# Reading an antibody interface, change by change

Our target was a DUF3783 domain-containing protein from Thermococcaceae. Its site spanned several helices, along with neighbouring strands and loops.

Target sequence: MGKILLIGFSREEYKELKQLLKHELVCVPEYCKDWTVGSIVERKNLEGRCDWHLRKFIIMHNLTNEEIKNVIKLVKPRFKDVIFATTTPTSLTWRLEDLLQELIREDEYFKRRRFAKGPFLDIKF

We began with this antibody Fv: VH: QVQLVQSGAEVKKPGASVKVSCKASGYTFTNGLMNWMRQAPGQGLEWMGWILIDIGTPTYADKFQGRVTFTLDTSISTAYMELSRLRSDDTAVYYCARFTKDPKTKEFYSIWGQGTLVTVSS VL: DVVMTQSPLSLPVTLGQPASISCRSSQSFIELNGSRELHWYLQKPGQSPQLLIYEISNRASGVPDRFSGSGSGTDFTLKISRVEAEDVGVYYCMQMGWNSATFGQGTKLEIK

Here is the predicted structure of the unmutated complex.
């Protein structure tokens, strides 16, 4: 069963996402920022708040292409400026902070060029 | 220069187990993917699985699930692959390969061991 | 699981002529991290495989610029602009997902 890692969401936003999505939602606390992404997805119970980042991230692990499209379709209309990503074999080996910095860099690149892209082209990265 | 040095050739009987070692020379055995592949004589490469070096979590190809075990000893920079209940069609050269992508430069590195011949015969 | 199908499986080429190797994936992927986990390897006779191209189109360090990779969706191509004697060997594409990887069958490049 896939997991969805959440960073940048308040308690109320997390509750809204729980009602909206059927996957296991993991509210990633700040003490994980130096952990590898692989260790985060393997951890069974994380405790703490995930609203410690100014940007909103939804990082999908072990979801099918159909599930990924559905998550984006459900979430994007309700939350603005969410960065969507999947885990990859290489990103699982990175520290969370390194992944988040890369995702922010890529998001800024596409915002400068977004007038040439439709609403769903943002899923690459 | 970083290299992966594998243990020597082995001859085994059907039903036995084999454990191949893969030692990194250098000081960077802290992250990345340690892959295991094999290549039967005259055949192509076959992926067997990988292990996340940082946390020791393995992923096995479905074909080998239940017969293969990957482990690490980070104190000596060594990865291990153990294949049990050997059969004659397990005769192959077994490779370890470390895959690493630098999150800052985005450069991808692929370093392969020299291979270990495992012969399974009656 | 993803199946990677290479074409051709045998590729005899005259020295100095171009060569092209195709790799087709059984599934199209959504790529969200800016990386496409498709790589090309060369296994020269008697050697371990060596990385040529990573993530579809990036040459690995030390790989001559006569090698190039391209592709999208399910179709990927490795090109050699001028084949040299040292290019003899078996070429493999490899696709990696979050929990699996698959090699193509290999393309044996030979000099005619």
């Amino acid at each position: 069963m896939g997991k969805i890692l959440l960073i940048g969401f308040s308690r109320e936003e997390y509750k809204e996402l729980k009602q909206l999505l059927k996957h296991e939602l993991v509210c990633v606390p700040e003490y994980c920022k130096d952990w590898t992404v692989g260790s985060i997805v393997e951890r069974k119970n994380l405790e703490g708040r995930c609203d410690w980042h100014l940007r909103k991230f939804i990082i999908m692990h072990n979801l099918t292409n159909e599930e990924i499209k559905n998550v984006i379709k459900l979430v994007k209309p309700r939350f603005k400026d969410v960065i969507f990503a999947t885990t990859t074999p290489t990103s699982l080996t990175w520290r969370l902070e390194d992944l988040l910095q890369e995702l922010i860099r890529e998001d800024e690149y596409f915002k400068r060029r977004r007038f040439a892209k439709g609403p769903f082209l943002d899923i690459k990265f | 220069q970083v290299q992966l040095v594998q243990s020597g050739a082995e001859v085994k009987k059907p039903g036995a187990s084999v454990k191949v070692s893969c030692k990194a020379s250098g000081y960077t055995f802290t992250n990345g993917l340690m892959n295991w592949m094999r290549q039967a004589p005259g055949q192509g490469l076959e992926w067997m699985g990988w292990i996340l070096i940082d946390i020791g979590t393995p992923t096995y190809a479905d074909k080998f699930q239940g017969r293969v075990t990957f482990t690490l000893d980070t104190s000596i920079s060594t990865a291990y692959m153990e294949l049990s209940r050997l059969r004659s069609d397990d005769t192959a050269v077994y490779y370890c390969a470390r895959f690493t992508k630098d999150p800052k430069t985005k450069e991808f590195y692929s370093i392969w061991g020299q291979g270990t011949l495992v012969t399974v015969s009656s | 699981d993803v199946v990677m199908t290479q074409s051709p499986l045998s590729l005899p080429v005259t020295l100095g002529q171009p060569a092209s190797i195709s790799c087709r994936s059984s599934q199209s992927f959504i790529e969200l991290n800016g990386s496409r986990e498709l790589h090309w390897y060369l296994q020269k006779p008697g050697q371990s495989p060596q990385l040529l191209i990573y993530e579809i189109s990036n040459r690995a360090s030390g790989v001559p610029d006569r090698f190039s990779g391209s592709g999208s969706g399910t179709d990927f191509t490795l090109k050699i602009s001028r084949v040299e004697a040292e290019d003899v060997g078996v070429y493999y594409c490899m696709q990696m997902g979050w929990n699996s990887a698959t090699f193509g069958q290999g393309t044996k490049l030979e000099i005619k």

Every structure and outcome here came from prediction, not experiment. I'll call antibody residues heavy or light, numbered sequentially along each chain; all other residues are the target's. The baseline means the best design so far.

## 1. Light G34→L

With light G34→L, the predicted interface was about as good as the baseline's. This CDR-L1 glycine had only grazed E106 and K124, while leucine rested against E102. A greasy side chain may have had little to gain beside glutamates, and glycine stayed.

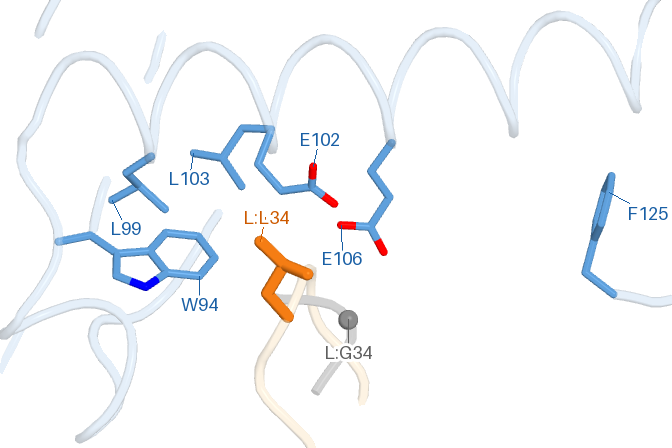
Light G34→L near E102 and E106, with the old side chain gray, the new one orange and target residues blue. Each close-up shows one of several predicted models, with close polar atoms joined by dashes; the text counts only contacts that most of the models share.

## 2. Light L32→F

After light L32→F, predicted affinity held. Leucine, in CDR-L1, lay against A85, T86 and I123. The ring kept those partners and reached M60, I68, I72 and F84 too. So this largely hydrophobic patch had room, but extra contact brought no clear benefit, and we kept leucine.

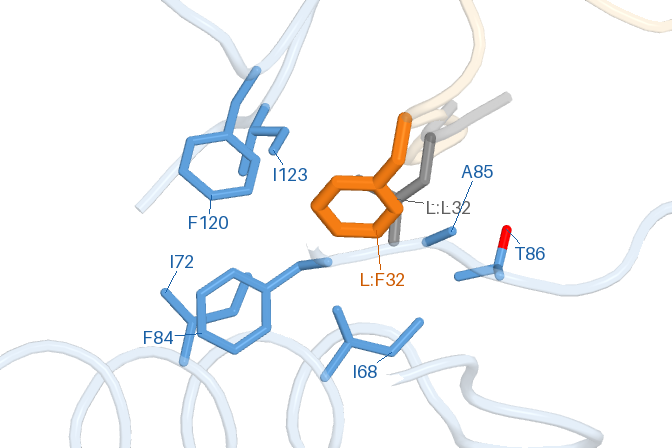
Light L32→F among I68, I72, F84, A85 and T86.

## 3. Heavy F108→L

When heavy F108→L was introduced, the computed verdict was no change. The CDR-H3 ring had leaned on T90, which leucine scarcely reached. That contact apparently mattered little, and the baseline stood.

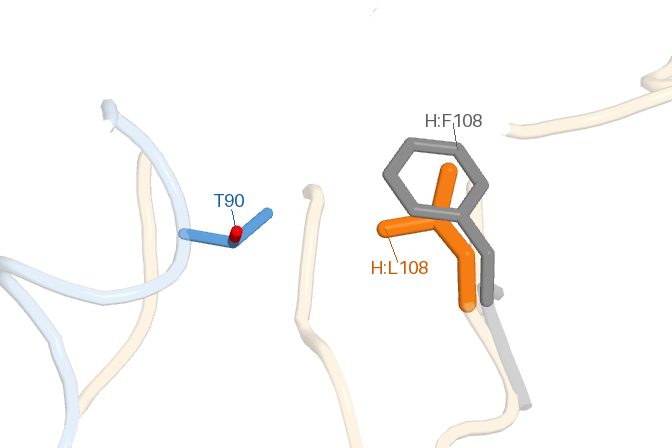
Heavy F108→L beside T90.

## 4. Heavy K101→I / light L32→V

Placed in the baseline, heavy K101→I / light L32→V shifted predicted binding unfavorably. In CDR-H3, isoleucine still met T90 and W94, but the backbone hydrogen bond to W94 disappeared. The shorter valine kept A85 and T86 and lost I123.

New hydrogen bonds from light N33 to the backbones of F84 and T86 evidently did not compensate. Either change could have been responsible, and neither was kept.

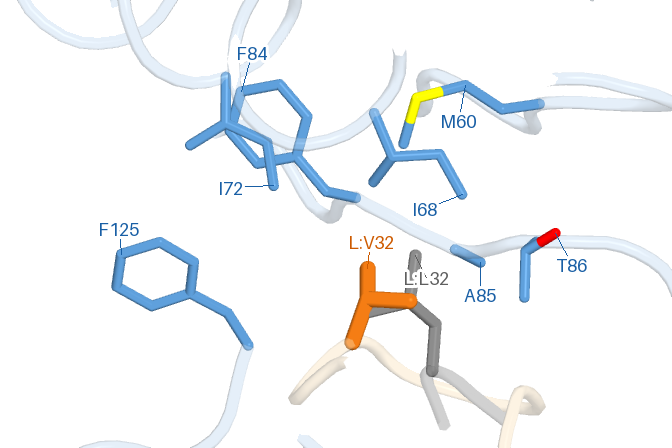
Light L32→V near F84, A85 and T86.

## 5. Heavy F108→S

The model said heavy F108→S left binding about the same. Serine gave up T90 and found no lasting partner, while light L32 slipped off I123. Two replacements now suggested that the ring was dispensable, though neither was adopted.

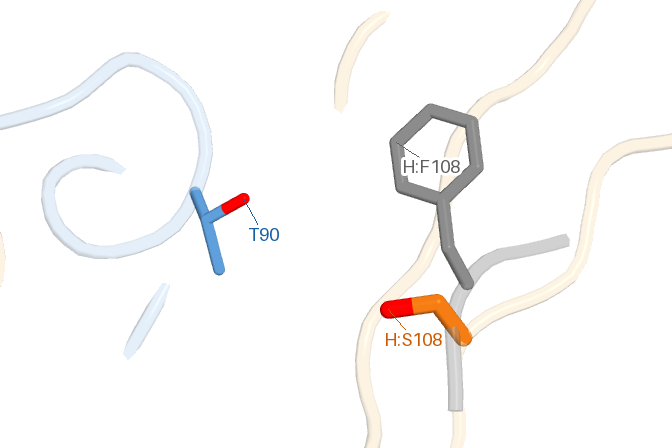
Heavy F108→S beside T90.

## 6. Heavy P103→F / light I30→F

For heavy P103→F / light I30→F, the predicted interface was worse than the baseline's. The CDR-H3 ring touched W94 and D98, just as proline had. The CDR-L1 ring kept N65 and I68 and added K69 and I123.

But look elsewhere: although light E37 settled against T90, heavy K106 lost its packing with E102, and light W98 its hydrogen bond to N62. The added bulk may have disturbed the wider fit. Both changes were dropped.

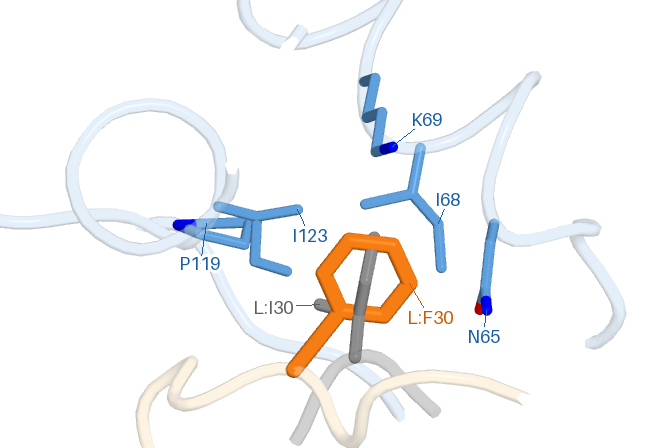
Light I30→F with N65, I68, K69 and I123.

## 7. Heavy I55→Y

As a result of heavy I55→Y, predicted affinity decreased. This CDR-H2 isoleucine had nestled against a helix at G38 and S39. Tyrosine met S39 and E42 instead, and light L32 lost I123. The surface near G38 perhaps suited a more compact side chain, and isoleucine remained.

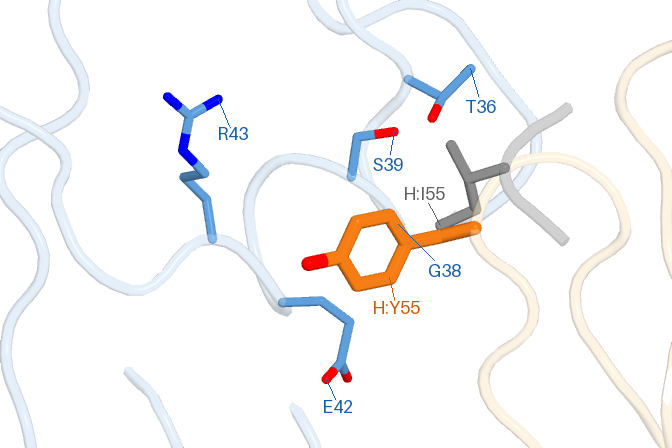
Heavy I55→Y alongside G38, S39 and E42.

## 8. Heavy G32→L / heavy K104→Y

With heavy G32→L / heavy K104→Y introduced, the computed verdict was impaired binding. Leucine in CDR-H1 merely brushed T93, like glycine before it. Tyrosine in CDR-H3 hydrogen-bonded to D98, which lysine had hardly touched, and light L32 again lost I123.

Losing glycine's flexibility, or a positive charge near D98, might have outweighed the new bond, but the contacts did not settle it. We kept neither change.

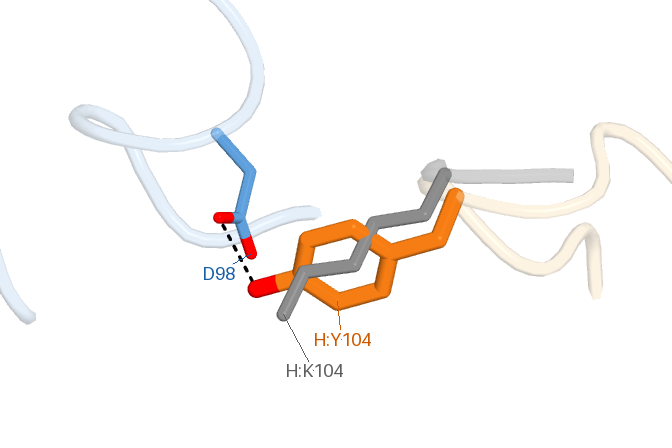
Heavy K104→Y beside D98.

## 9. Light S35→K / light G97→L

In the baseline, light S35→K / light G97→L shifted predicted binding favorably. The CDR-L1 serine had only skimmed T88; lysine formed salt bridges with E102 and E106, a helical turn apart. Leucine in CDR-L3 stayed marginal to P89, as glycine had been, and heavy F108 came off T90.

Charge pairing was the plausible explanation, although lysine was never tried alone. Both changes entered the baseline.

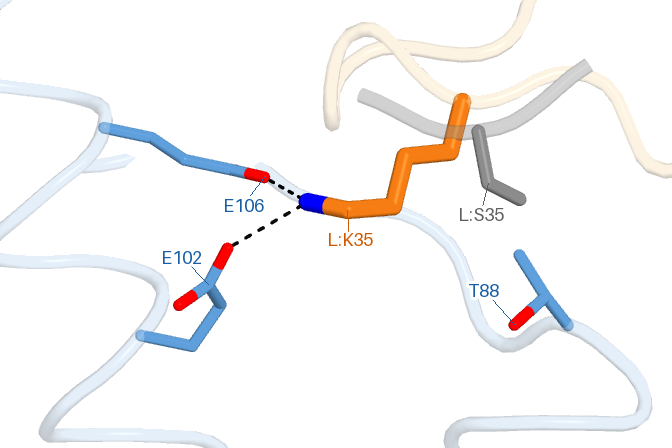
Light S35→K with T88, E102 and E106.

## 10. Light L32→I / light L97→R

According to the model, light L32→I / light L97→R left the interface about as strong. Isoleucine kept F84, A85 and T86, traded I68 and I72 for L121 and I123, and made a backbone hydrogen bond to T86. Light N33 also bonded to the F84 backbone. Arginine, like leucine, scarcely met P89. This looked like an even exchange of hydrophobic partners, and the baseline stood.

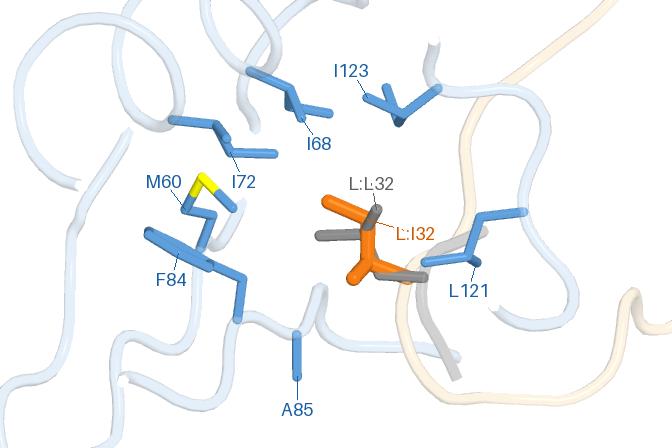
Light L32→I among I68, I72, F84, L121 and I123.

## 11. Light W98→V

The predicted interface for light W98→V was better than the baseline's. Tryptophan in CDR-L3 had lain against H61 and N62. Valine left H61, kept N62 and reached T87 and L92. Meanwhile, light N99 gained a hydrogen bond to N62, and heavy I55 regained G38.

Notice that the smaller residue found new partners, perhaps by letting its loop sit closer. We carried valine forward.

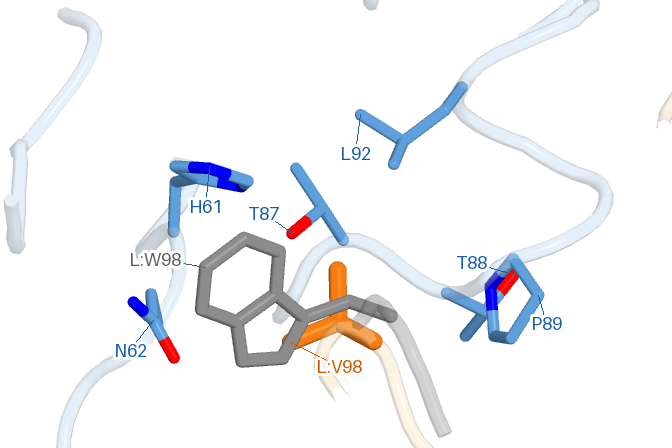
Light W98→V with H61, N62, T87 and L92.

## 12. Light I30→N / light L97→V

Following light I30→N / light L97→V, expected affinity held. Asparagine surrendered isoleucine's packing against N65, I68 and K69 but preserved the backbone hydrogen bond to N65. Valine remained at the fringe of P89. The backbone may have mattered more than the side chain at light 30. Neither change was retained.

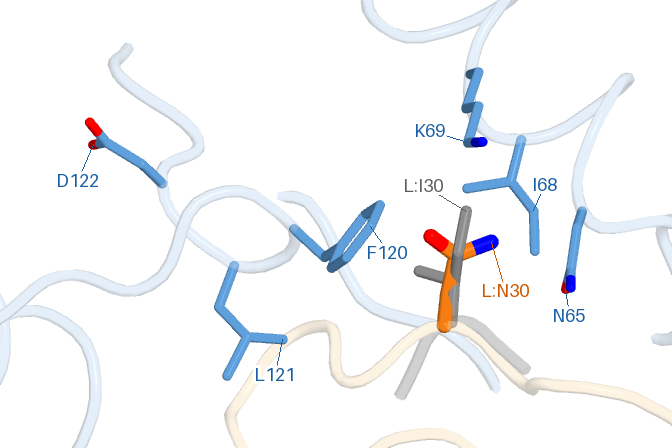
Light I30→N near N65, I68 and K69.

## 13. Heavy K106→R

Once heavy K106→R was introduced, the predicted verdict for binding was no change. At this CDR-H3 position, both residues formed a salt bridge with E102 while lying near the positive R105. Arginine packed against R105 instead of E102. Light K35 recovered an E102 bridge that had lapsed, and light V98 added T88. The same mix of attraction and repulsion seemingly persisted, and lysine stayed.

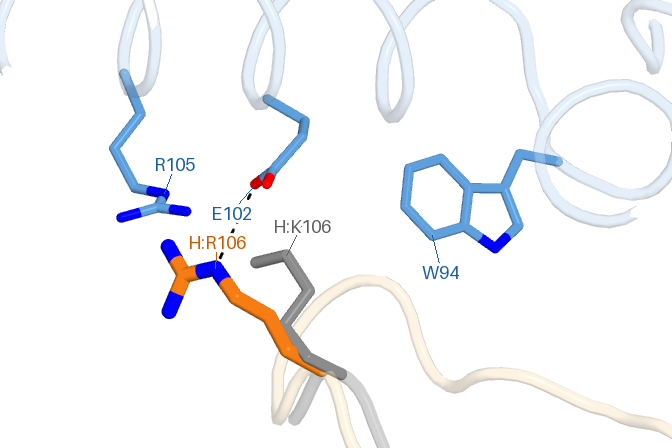
Heavy K106→R with W94, E102 and R105.

## 14. Heavy D54→F / light L32→D

Put into the baseline, heavy D54→F / light L32→D shifted predicted binding sharply for the worse. In CDR-H2, phenylalanine lost aspartate's packing and hydrogen bond with T36. Light L32 had touched I72, F84, A85, T86 and F120. Neither replacement held any lasting contact. Light S28 also lost its backbone bond to N65, and light I30 lost K69.

Burying a charge among hydrophobic residues is costly and probably contributed, but the two changes were not separated. Both were discarded.

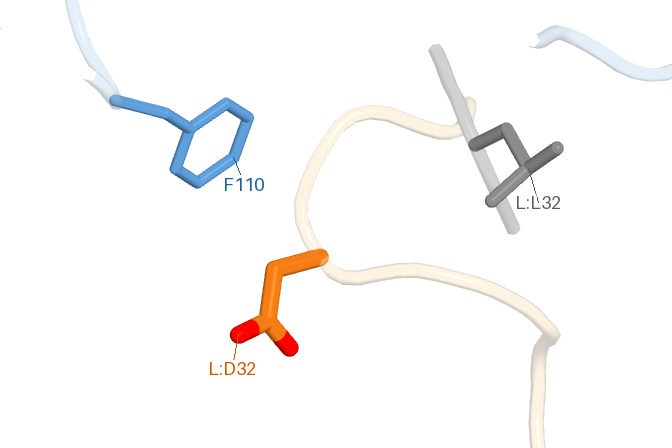
Light L32→D, with the old binder laid onto the new pose and target F110 drawn.

## 15. Heavy K106→L / light E31→Q

The model said heavy K106→L / light E31→Q strengthened the interface. Leucine gave up the salt bridge but still touched E102, added W94 and removed the positive charge beside R105. In CDR-L1, glutamate had only brushed T88 and F120; neutral glutamine settled onto T88. Light N33 and the backbone of light L32 gained hydrogen bonds to T86.

Relieved repulsion, hydrophobic packing or a better-seated loop could each have helped. Both changes were kept.

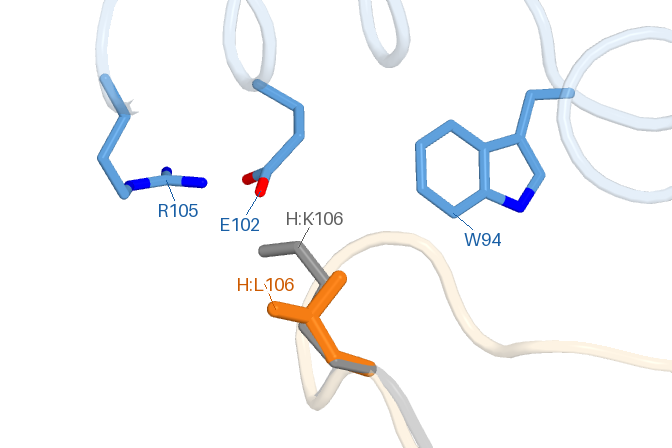
Heavy K106→L with W94, E102 and R105.

## What the predictions favored

The best design combined heavy K106→L / light E31→Q / light S35→K / light G97→L / light W98→V. It was predicted to bind far better than the start, with a confidently modelled interface.

Its sequence: VH: QVQLVQSGAEVKKPGASVKVSCKASGYTFTNGLMNWMRQAPGQGLEWMGWILIDIGTPTYADKFQGRVTFTLDTSISTAYMELSRLRSDDTAVYYCARFTKDPKTLEFYSIWGQGTLVTVSS VL: DVVMTQSPLSLPVTLGQPASISCRSSQSFIQLNGKRELHWYLQKPGQSPQLLIYEISNRASGVPDRFSGSGSGTDFTLKISRVEAEDVGVYYCMQMLVNSATFGQGTKLEIK

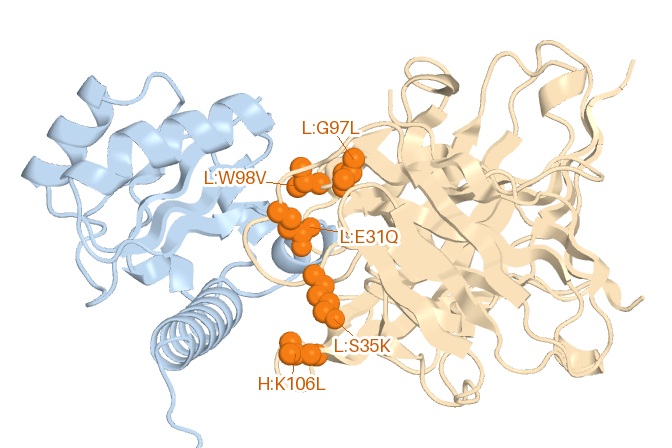
The final complex, with the target pale blue, the binder pale orange and side chains differing from the start as orange spheres.

So what did this target want? The predictions favored a hydrophobic residue at light 32, whether leucine, isoleucine or phenylalanine, against the F84–T86 strand, with CDR-L1 hydrogen bonds to N65, T86 and T90. Heavy L33, heavy W50 and light M96 surrounded P89, though none was varied. Heavy D54 bonded to T36, and heavy K101 and heavy P103 covered W94.

They also favored compact, branched side chains at light 98 and heavy 55 and, as a pair, uncharged residues at heavy 106 and light 31. Lysine at light 35 arrived in a favorable pair, but its salt bridges were absent from the final interface. Heavy 108 and light 97 appeared tolerant.

What they disfavored was tyrosine at heavy 55 and, with blame unresolved, the pairs that added rings at heavy 103 and light 30, enlarged heavy 32 and heavy 104, or shortened light 32 while replacing heavy K101. Above all, they disfavored a charge at light 32 combined with losing the hydrogen bond to T36.